The target is a DUF4303 domain-containing protein from Cyanobacteriota.

Target sequence: MTNTNLLKWLNRDDTELVNTIKSEVGQHVSKIHAISVNFYGYAILPGTSYSVDNLVAAFNRETDITPENTTDTYYRYSVDEWENYEHGEFINTNKLINSINSQFQQLHIKEDSNNFLMDEFEIAHVTKLHNAILKALIELRYDGIFGSNDNFVIIWIPDSDDEIIYQSAKVLNSASVYETFMAEFG

Starting binder sequence: MRFSDLSLELLVDNAYDLLAAYGEIFENDPEYGREFLALLKEHMPDDEYEFFAAAYDEYLAGLR

Predicted complex (target, then binder):
């Protein structure tokens, strides 16, 4: 019975969150373009595999890759190796995520507090937040915000093989970029 | 994203995943959805395309 309210809440509309992410990513990309920067890669880092917390953006330019690594797909597509990490671009998004996380915590009763494995409700909560980020990025890609379809766009989690990494690589990118990414990280 | 940039193999292999990802956009921009379908029609066997096109229509109807 207590999880009935949580399941209803987990089916809530995400439009406000999606639109807030679109606005702040769009503003960030506009700032990058205003300083005459051509990126080939853009990423949202949502946190860990276990939570969505404070979003971080990363981007990379062809000129950011050292000359000896310019043909190395690892250095091209590993967001961990990128030069530009920006933590302050998502103030309103992060406020909303923190509120959403607080609401989840009020509704969720974990049966075994000593078990660090995620239960089905924690998985659904994190998945819903990942999908809101992905939906925002899909809509921005459709709007042409990231430029060329060969510019790489992804949701990235360091040291992880989380499904959202591969799902975002698949649906946000051209086939050429996706195939190259999967050859390296798949 | 312009679907004409996708490789033939990946477009066909990923058609249902792309429908799931872009379905709301297709409903709101039917011309964009027809570009997607036109590329699939050019590169799928006719019976697979007919099955997918029916699934596409059902998916969009479920969004309404």
């Amino acid at each position: 019975m207590t999880n009935t309210n949580l399941l209803k809440w987990l089916n809530r509309d995400d439009t406000e969150l999606v639109n807030t992410i679109k606005s702040e990513v769009g503003q960030h990309v506009s700032k990058i373009h205003a300083i005459s920067v051509n990126f080939y890669g853009y990423a949202i880092l949502p946190g860990t595999s276990y939570s969505v917390d404070n979003l971080v953006a990363a981007f990379n330019r062809e000129t950011d890759i050292t000359p000896e690594n310019t043909t190395d797909t690892y250095y091209r597509y590993s967001v961990d190796e990128w030069e530009n990490y920006e933590h302050g671009e998502f103030i309103n998004t992060n406020k909303l995520i923190n509120s959403i996380n607080s609401q989840f915590q009020q509704l969720h009763i974990k049966e075994d507090s000593n078990n660090f494995l995620m239960d089905e409700f924690e998985i659904a909560h994190v998945t819903k937040l990942h999908n809101a980020i992905l939906k925002a990025l899909i809509e921005l890609r459709y709007d042409g915000i990231f430029g060329s379809n060969d510019n790489f766009v992804i949701i990235w989690i360091p040291d992880s093989d989380d499904e959202i990494i591969y799902q975002s690589a698949k649906v946000l990118n051209s086939a050429s970029v996706y195939e190259t990414f999967m050859a390296e990280f798949g | 994203m312009r679907f004409s940039d996708l490789s033939l193999e990946l477009l066909v292999d990923n058609a249902y995943d792309l429908l799931a990802a872009y379905g709301e956009i297709f409903e709101n921009d039917p011309e964009y959805g027809r570009e997607f379908l036109a590329l699939l029609k050019e590169h799928m066997p006719d019976d697979e395309y007919e099955f997918f096109a029916a699934a596409y229509d059902e998916y969009l109807a479920g969004l309404r």

Every structure and every effect on binding described here is computed, not measured.

The first candidate makes two substitutions in the starting binder, L10I and D29M, and the modelled interface deteriorates sharply. Originally, L10 in the binder's first helix rests against target A175, Y178 and E179, while loop residue D29 lies against target Y142 and hydrogen bonds to it. The variant has no reliable placement on the target. Methionine cannot reproduce the carboxylate's hydrogen bond, and isoleucine branches closer to the backbone than leucine, so either could be responsible. The start remains the reference, the best design so far.

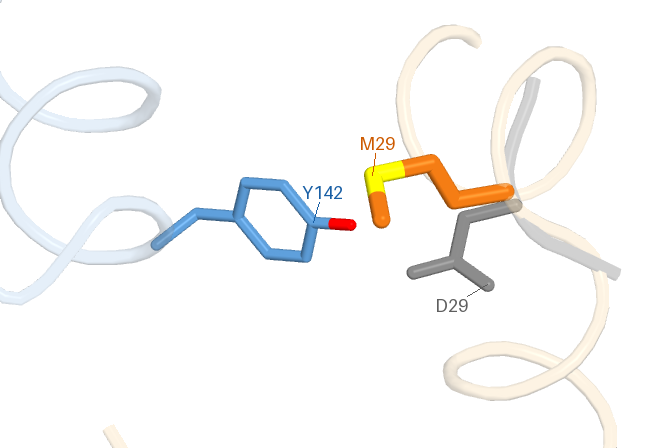
D29M beside target Y142, overlaid on the reference pose, with the old side chain gray, the new one orange and the target blue. The close-ups each come from a single predicted structure, whose polar contacts are dashed; the text goes by what most predictions agree on, which may be fewer bonds.

With N28R, predicted affinity increases. Asparagine at this position in the first helix makes no lasting contact, whereas the longer, positively charged arginine forms a salt bridge with target E139. It may also offset the repulsion between that glutamate and the binder's nearby E24. This candidate becomes the reference.

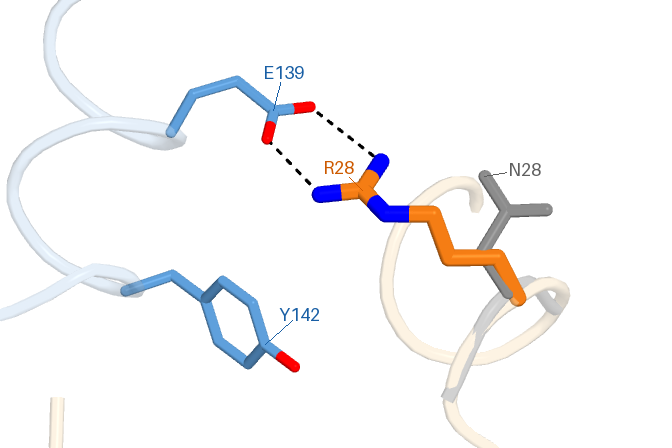
N28R with target E139 and Y142.

Next come R2I and D5A in the binder's N-terminal loop, and the modelled interface improves. R2 only grazes target N149, but I2 nestles against target R141, N149, L172, N173 and S174. A5 gives up the aspartate's hydrogen bond to target N149, while binder M1 gains a backbone hydrogen bond to that residue. The added packing is a plausible cause, though this pair alone cannot establish it. Both substitutions are carried forward.

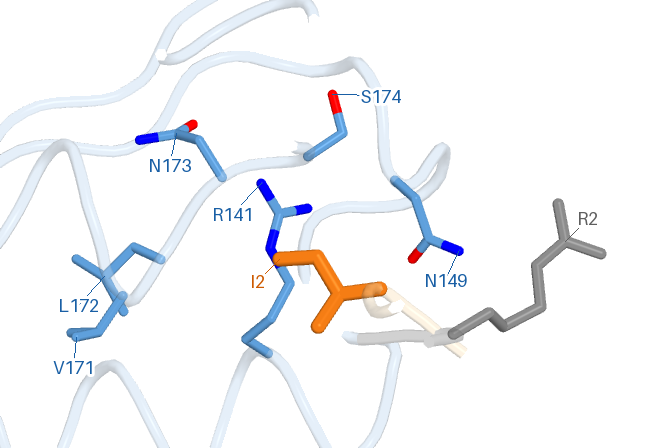
R2I among target R141, N149, L172, N173 and S174.

Combining D17E with I25Y makes predicted affinity decrease steeply. In the reference's first helix, D17 forms a salt bridge with target K170, and I25 sits against target E139 and Y142. No dependable bound arrangement emerges for the variant. Glutamate keeps the charge but lengthens the side chain, and tyrosine may crowd the space that isoleucine fills; the two effects cannot be separated.

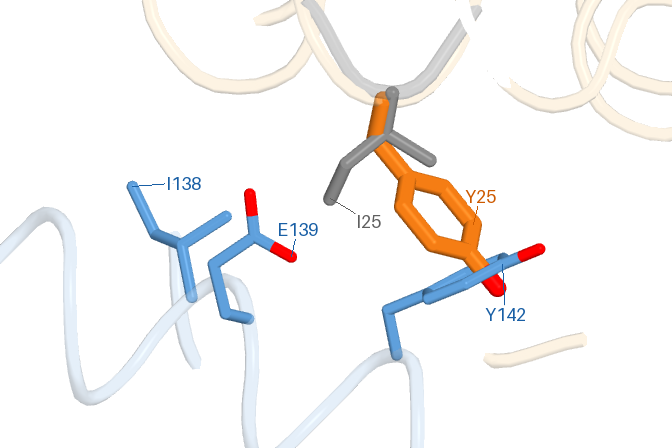
I25Y on the reference pose, with target I138, E139 and Y142.

Under R28Y, the modelled interface deteriorates greatly. A neutral aromatic ring cannot replace arginine's salt bridge to target E139, and the binder's position becomes uncertain. Since the starting asparagine also lacks that bridge and still permits a defined complex, the ring's rigid bulk may add a penalty of its own. R28 stays.

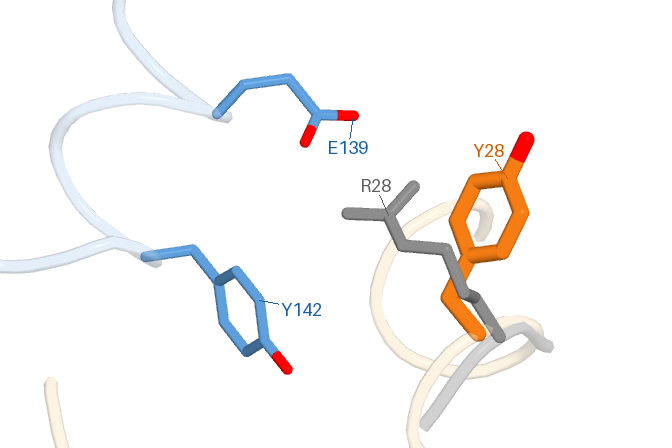
R28Y overlaid on the reference pose near target E139 and Y142.

A5D restores the starting aspartate and leaves predicted affinity essentially unchanged. Where A5 has no consistent partner, D5 now hydrogen bonds to target S176, a bond that perhaps only repays the cost of taking the carboxylate away from water. The reference keeps A5, and the result points to R2I as the useful half of the earlier pair.

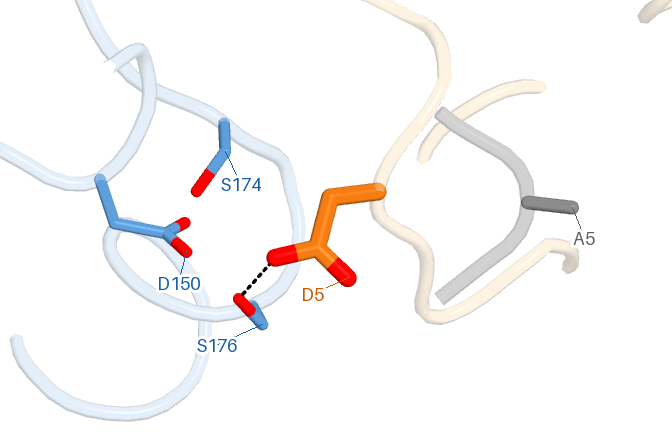
A5D with target D150, S174 and S176, the earlier binder overlaid on the new pose.

Y32L, in the binder's second helix, brings a large decrease in predicted affinity. Leucine still touches target Y142, as tyrosine does, but elsewhere binder I2 loses its packing against target N149, L172 and N173. The broad aromatic ring may help hold the binder at an angle that seats its N-terminal loop. Preserving a local contact does not guarantee preserving the rest of the interface, and Y32 is retained.

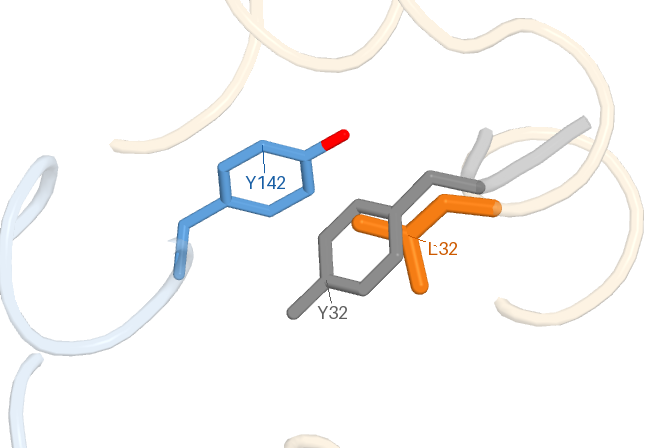
Y32L next to target Y142.

When L10V and Y22I are made together, the modelled interface deteriorates severely. In the reference, L10 lies on target A175, Y178 and E179, while Y22 contacts target I138 and V171 and hydrogen bonds to the V171 backbone. The variant cannot be placed with confidence. Both replacements are smaller and beta-branched, a shape generally less comfortable in a helix, and isoleucine has no hydroxyl. Either could do the damage.

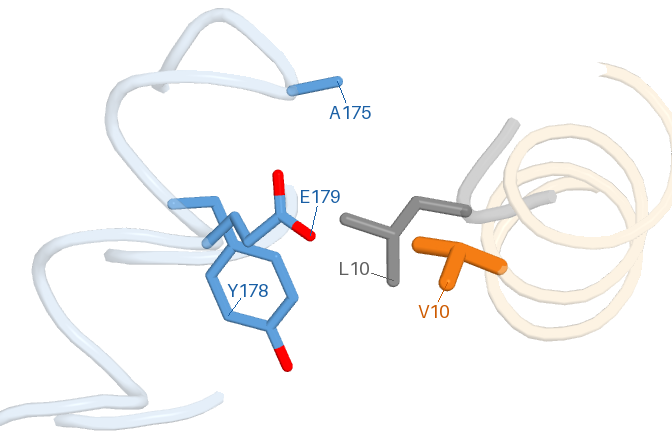
L10V on the reference pose, facing target A175, Y178 and E179.

The next candidate carries Y22L alone, and predicted affinity decreases sharply. Leucine is hydrophobic and well suited to helices, yet no convincing complex results. The likely explanation is that the binder needs tyrosine's reach toward target I138 and V171, its hydrogen bond to the V171 backbone, or both. Losing Y22 could therefore be enough to explain the preceding result too.

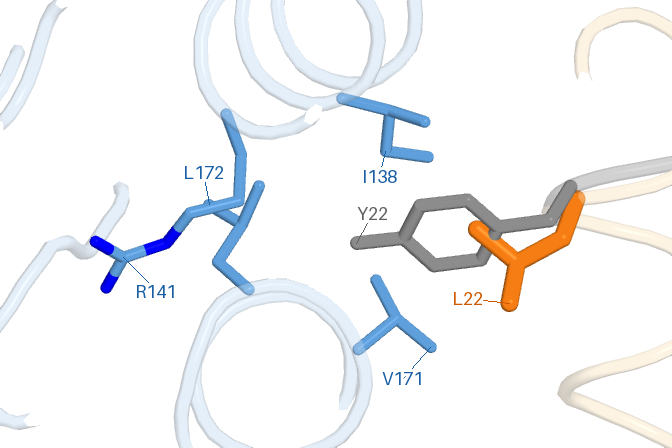
Y22L overlaid on the reference pose among target I138, R141, V171 and L172.

Pairing A5D with L18F leaves the modelled interface about as good as before. Binder F18 keeps leucine's contact with target V171 and also reaches target K170. Unlike A5, D5 touches target S174, but it sits near the like charge of target D150. Elsewhere, binder N14 gains a hydrogen bond to target K170, while binder L10 and D17 lose their packing against target E179 and K170, respectively. Gains and losses may cancel, and neither substitution is kept.

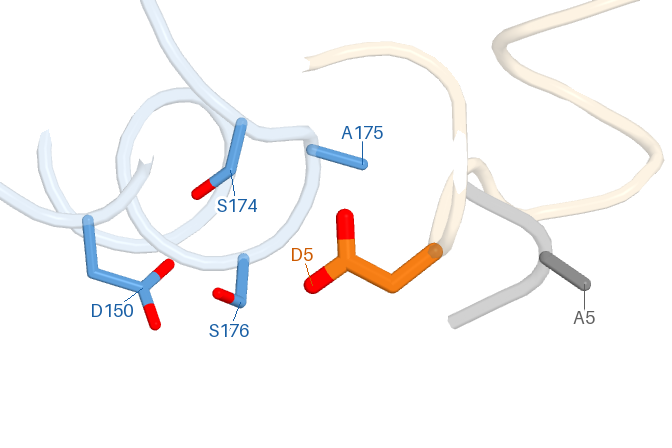
A5D near target D150, S174, A175 and S176.

Predicted affinity decreases greatly with N14R. The binder's small, neutral asparagine lies against target K170, so arginine would put a long, positive side chain beside a positive lysine. Repulsion and crowding are both plausible, but without a trustworthy bound structure they cannot be told apart. N14 remains.

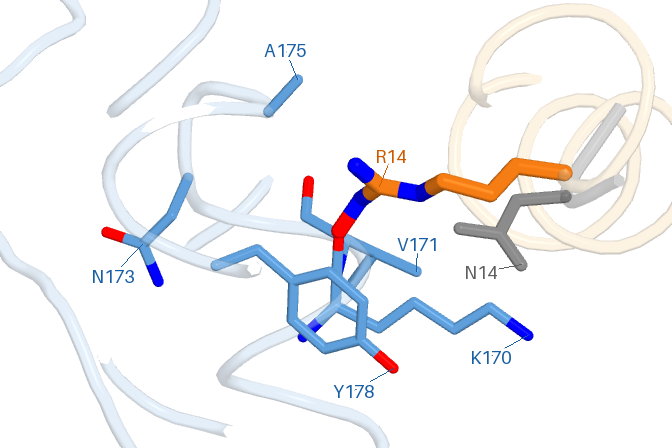
N14R with target K170, V171, N173, A175 and Y178.

With I25A, the modelled interface deteriorates drastically. Alanine's methyl group probably cannot cover the surface that isoleucine occupies on target E139 and Y142, and the binder finds no well-defined position. Together with the earlier tyrosine variant, this suggests a preference for a medium-sized hydrophobic side chain, although only the alanine is tested alone.

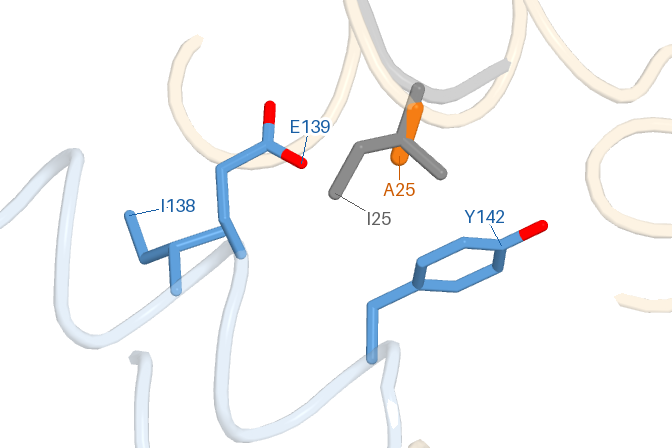
I25A on the reference pose, beside target I138, E139 and Y142.

A candidate bearing I2R and Y32K shows a steep decrease in predicted affinity. It removes both the isoleucine lying against target R141, N149 and L172 through S174 and the ring resting on target Y142, and its binding mode is unresolved. Flexible, charged side chains seem poor replacements at these packing positions, though the share of each is unknown. The reference stands.

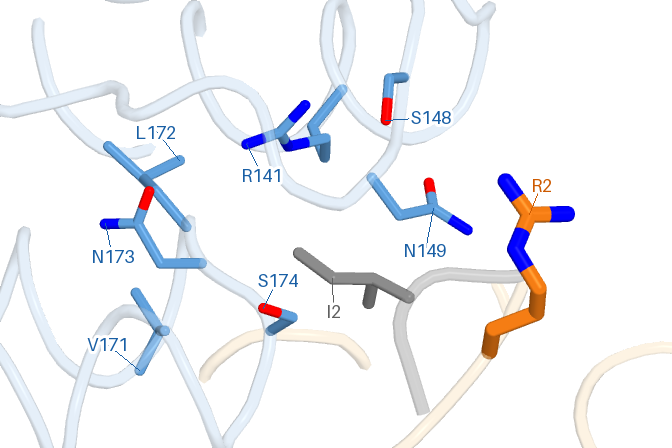
I2R overlaid on the reference pose, with target R141, N149, L172, N173 and S174.

After D17G and E24G, the modelled interface deteriorates heavily. The binder's first helix loses the side chains that form salt bridges with target K170 and K135, and no reliable complex is obtained. Glycine also tends to destabilize helices, so the cause could be lost charge pairing, a less stable fold, or both.

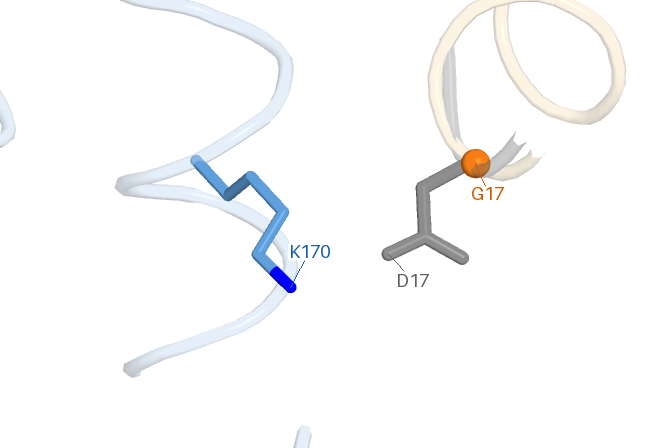
D17G on the reference pose, opposite target K170.

L8P and L18F together make predicted affinity increase substantially. Binder position 8 has no persistent target contact as either leucine or proline, and F18 touches target V171 just as L18 does, so the local contacts explain little. The gains appear at binder A5, which now lies against target N149 and S174 and forms a backbone-to-backbone hydrogen bond with target A175. Meanwhile, binder I2, L10 and D17 lose packing against target L172, E179 and K170, respectively.

Proline restricts the backbone and is often tolerated near the start of a helix, so it may steer the preceding loop toward the target. That would fit the neutral result of L18F alongside A5D, but neither L8P nor L18F is tested alone, and the credit belongs to the pair. Both enter the reference.

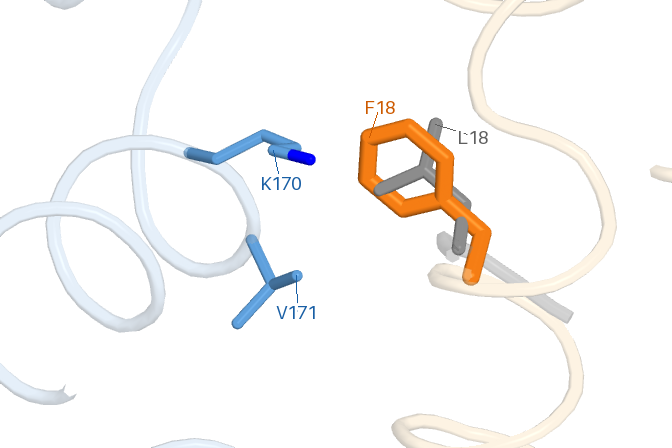
L18F with target K170 and V171.

With N14W, the modelled interface deteriorates sharply. In the current reference, N14 both touches target K170 and hydrogen bonds to it; with tryptophan, the binder has no credible placement. Because neutral tryptophan and charged arginine both fare badly, excess size or loss of the small amide is a better common explanation than charge alone.

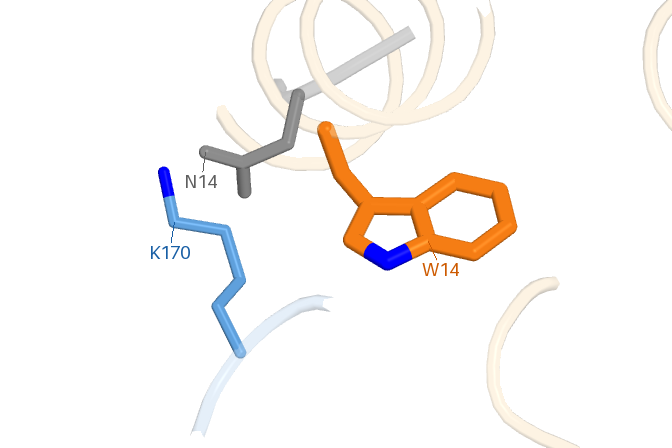
N14W overlaid on the reference pose by target K170.

I2R is then made on its own, and predicted affinity decreases. Isoleucine sits against target N149 and N173, whereas arginine merely brushes N149. Binder M1 loses its backbone hydrogen bond to target N149, and binder I25 loses contact with target I138. New contacts from binder M1 to target L172 and N173, and from binder F18 to target K170, apparently do not compensate. This single substitution supports keeping I2.

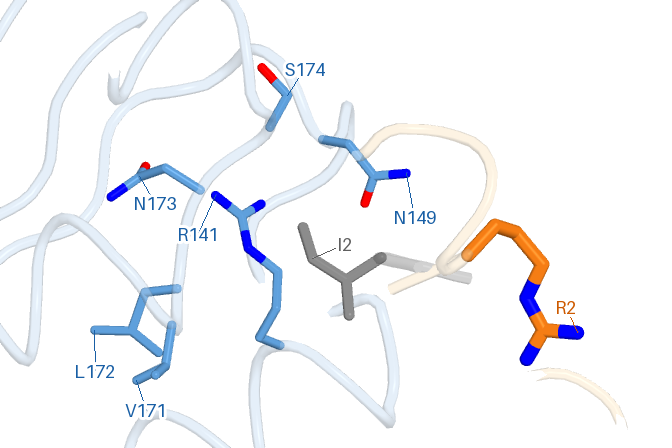
I2R amid target R141, N149, L172, N173 and S174.

The best design of the series is thus the candidate that adds L8P and L18F to the retained N28R, R2I and D5A. Its predicted affinity is far above that of the start, and its interface is modelled with confidence.

Final binder sequence: MIFSALSPELLVDNAYDFLAAYGEIFERDPEYGREFLALLKEHMPDDEYEFFAAAYDEYLAGLR

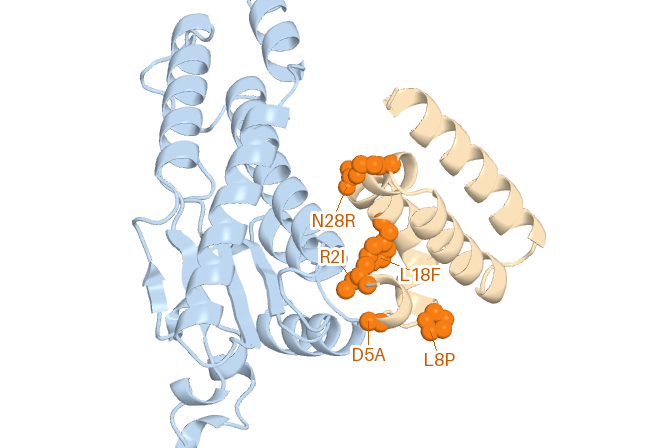
The whole final complex, with the target pale blue, the binder pale orange and side chains that differ from the start as orange spheres.

Against this target, the predictions favor a binder helix that combines close hydrophobic packing with complementary charges. Binder L10 covers target A175 and Y178, binder F18 and A21 meet target V171, and binder I25 fits against target I138, E139 and Y142. Binder position 22 favors tyrosine, which can both touch target I138 and hydrogen bond to the target backbone at V171, while position 14 favors a small polar side chain beside target K170. The binder's acidic D17 and E24 pair with target K170 and K135, and its R28 pairs with target E139.

Outside that helix, the favored design meets target Y142 with a hydrogen-bonding D29 and an aromatic Y32. Its N-terminal loop lies along target N149 and N173 through A175, with isoleucine preferred over arginine at position 2, and with A5 joining the interface when P8 and F18 are both present. The predictions argue against bulky residues at binder position 14, leucine in place of either Y22 or Y32, alanine at 25 and tyrosine at 28. Paired substitutions also caution, less specifically, against beta-branched residues at 10, tyrosine at 25, methionine at 29 and glycine in place of the helix's salt-bridging residues.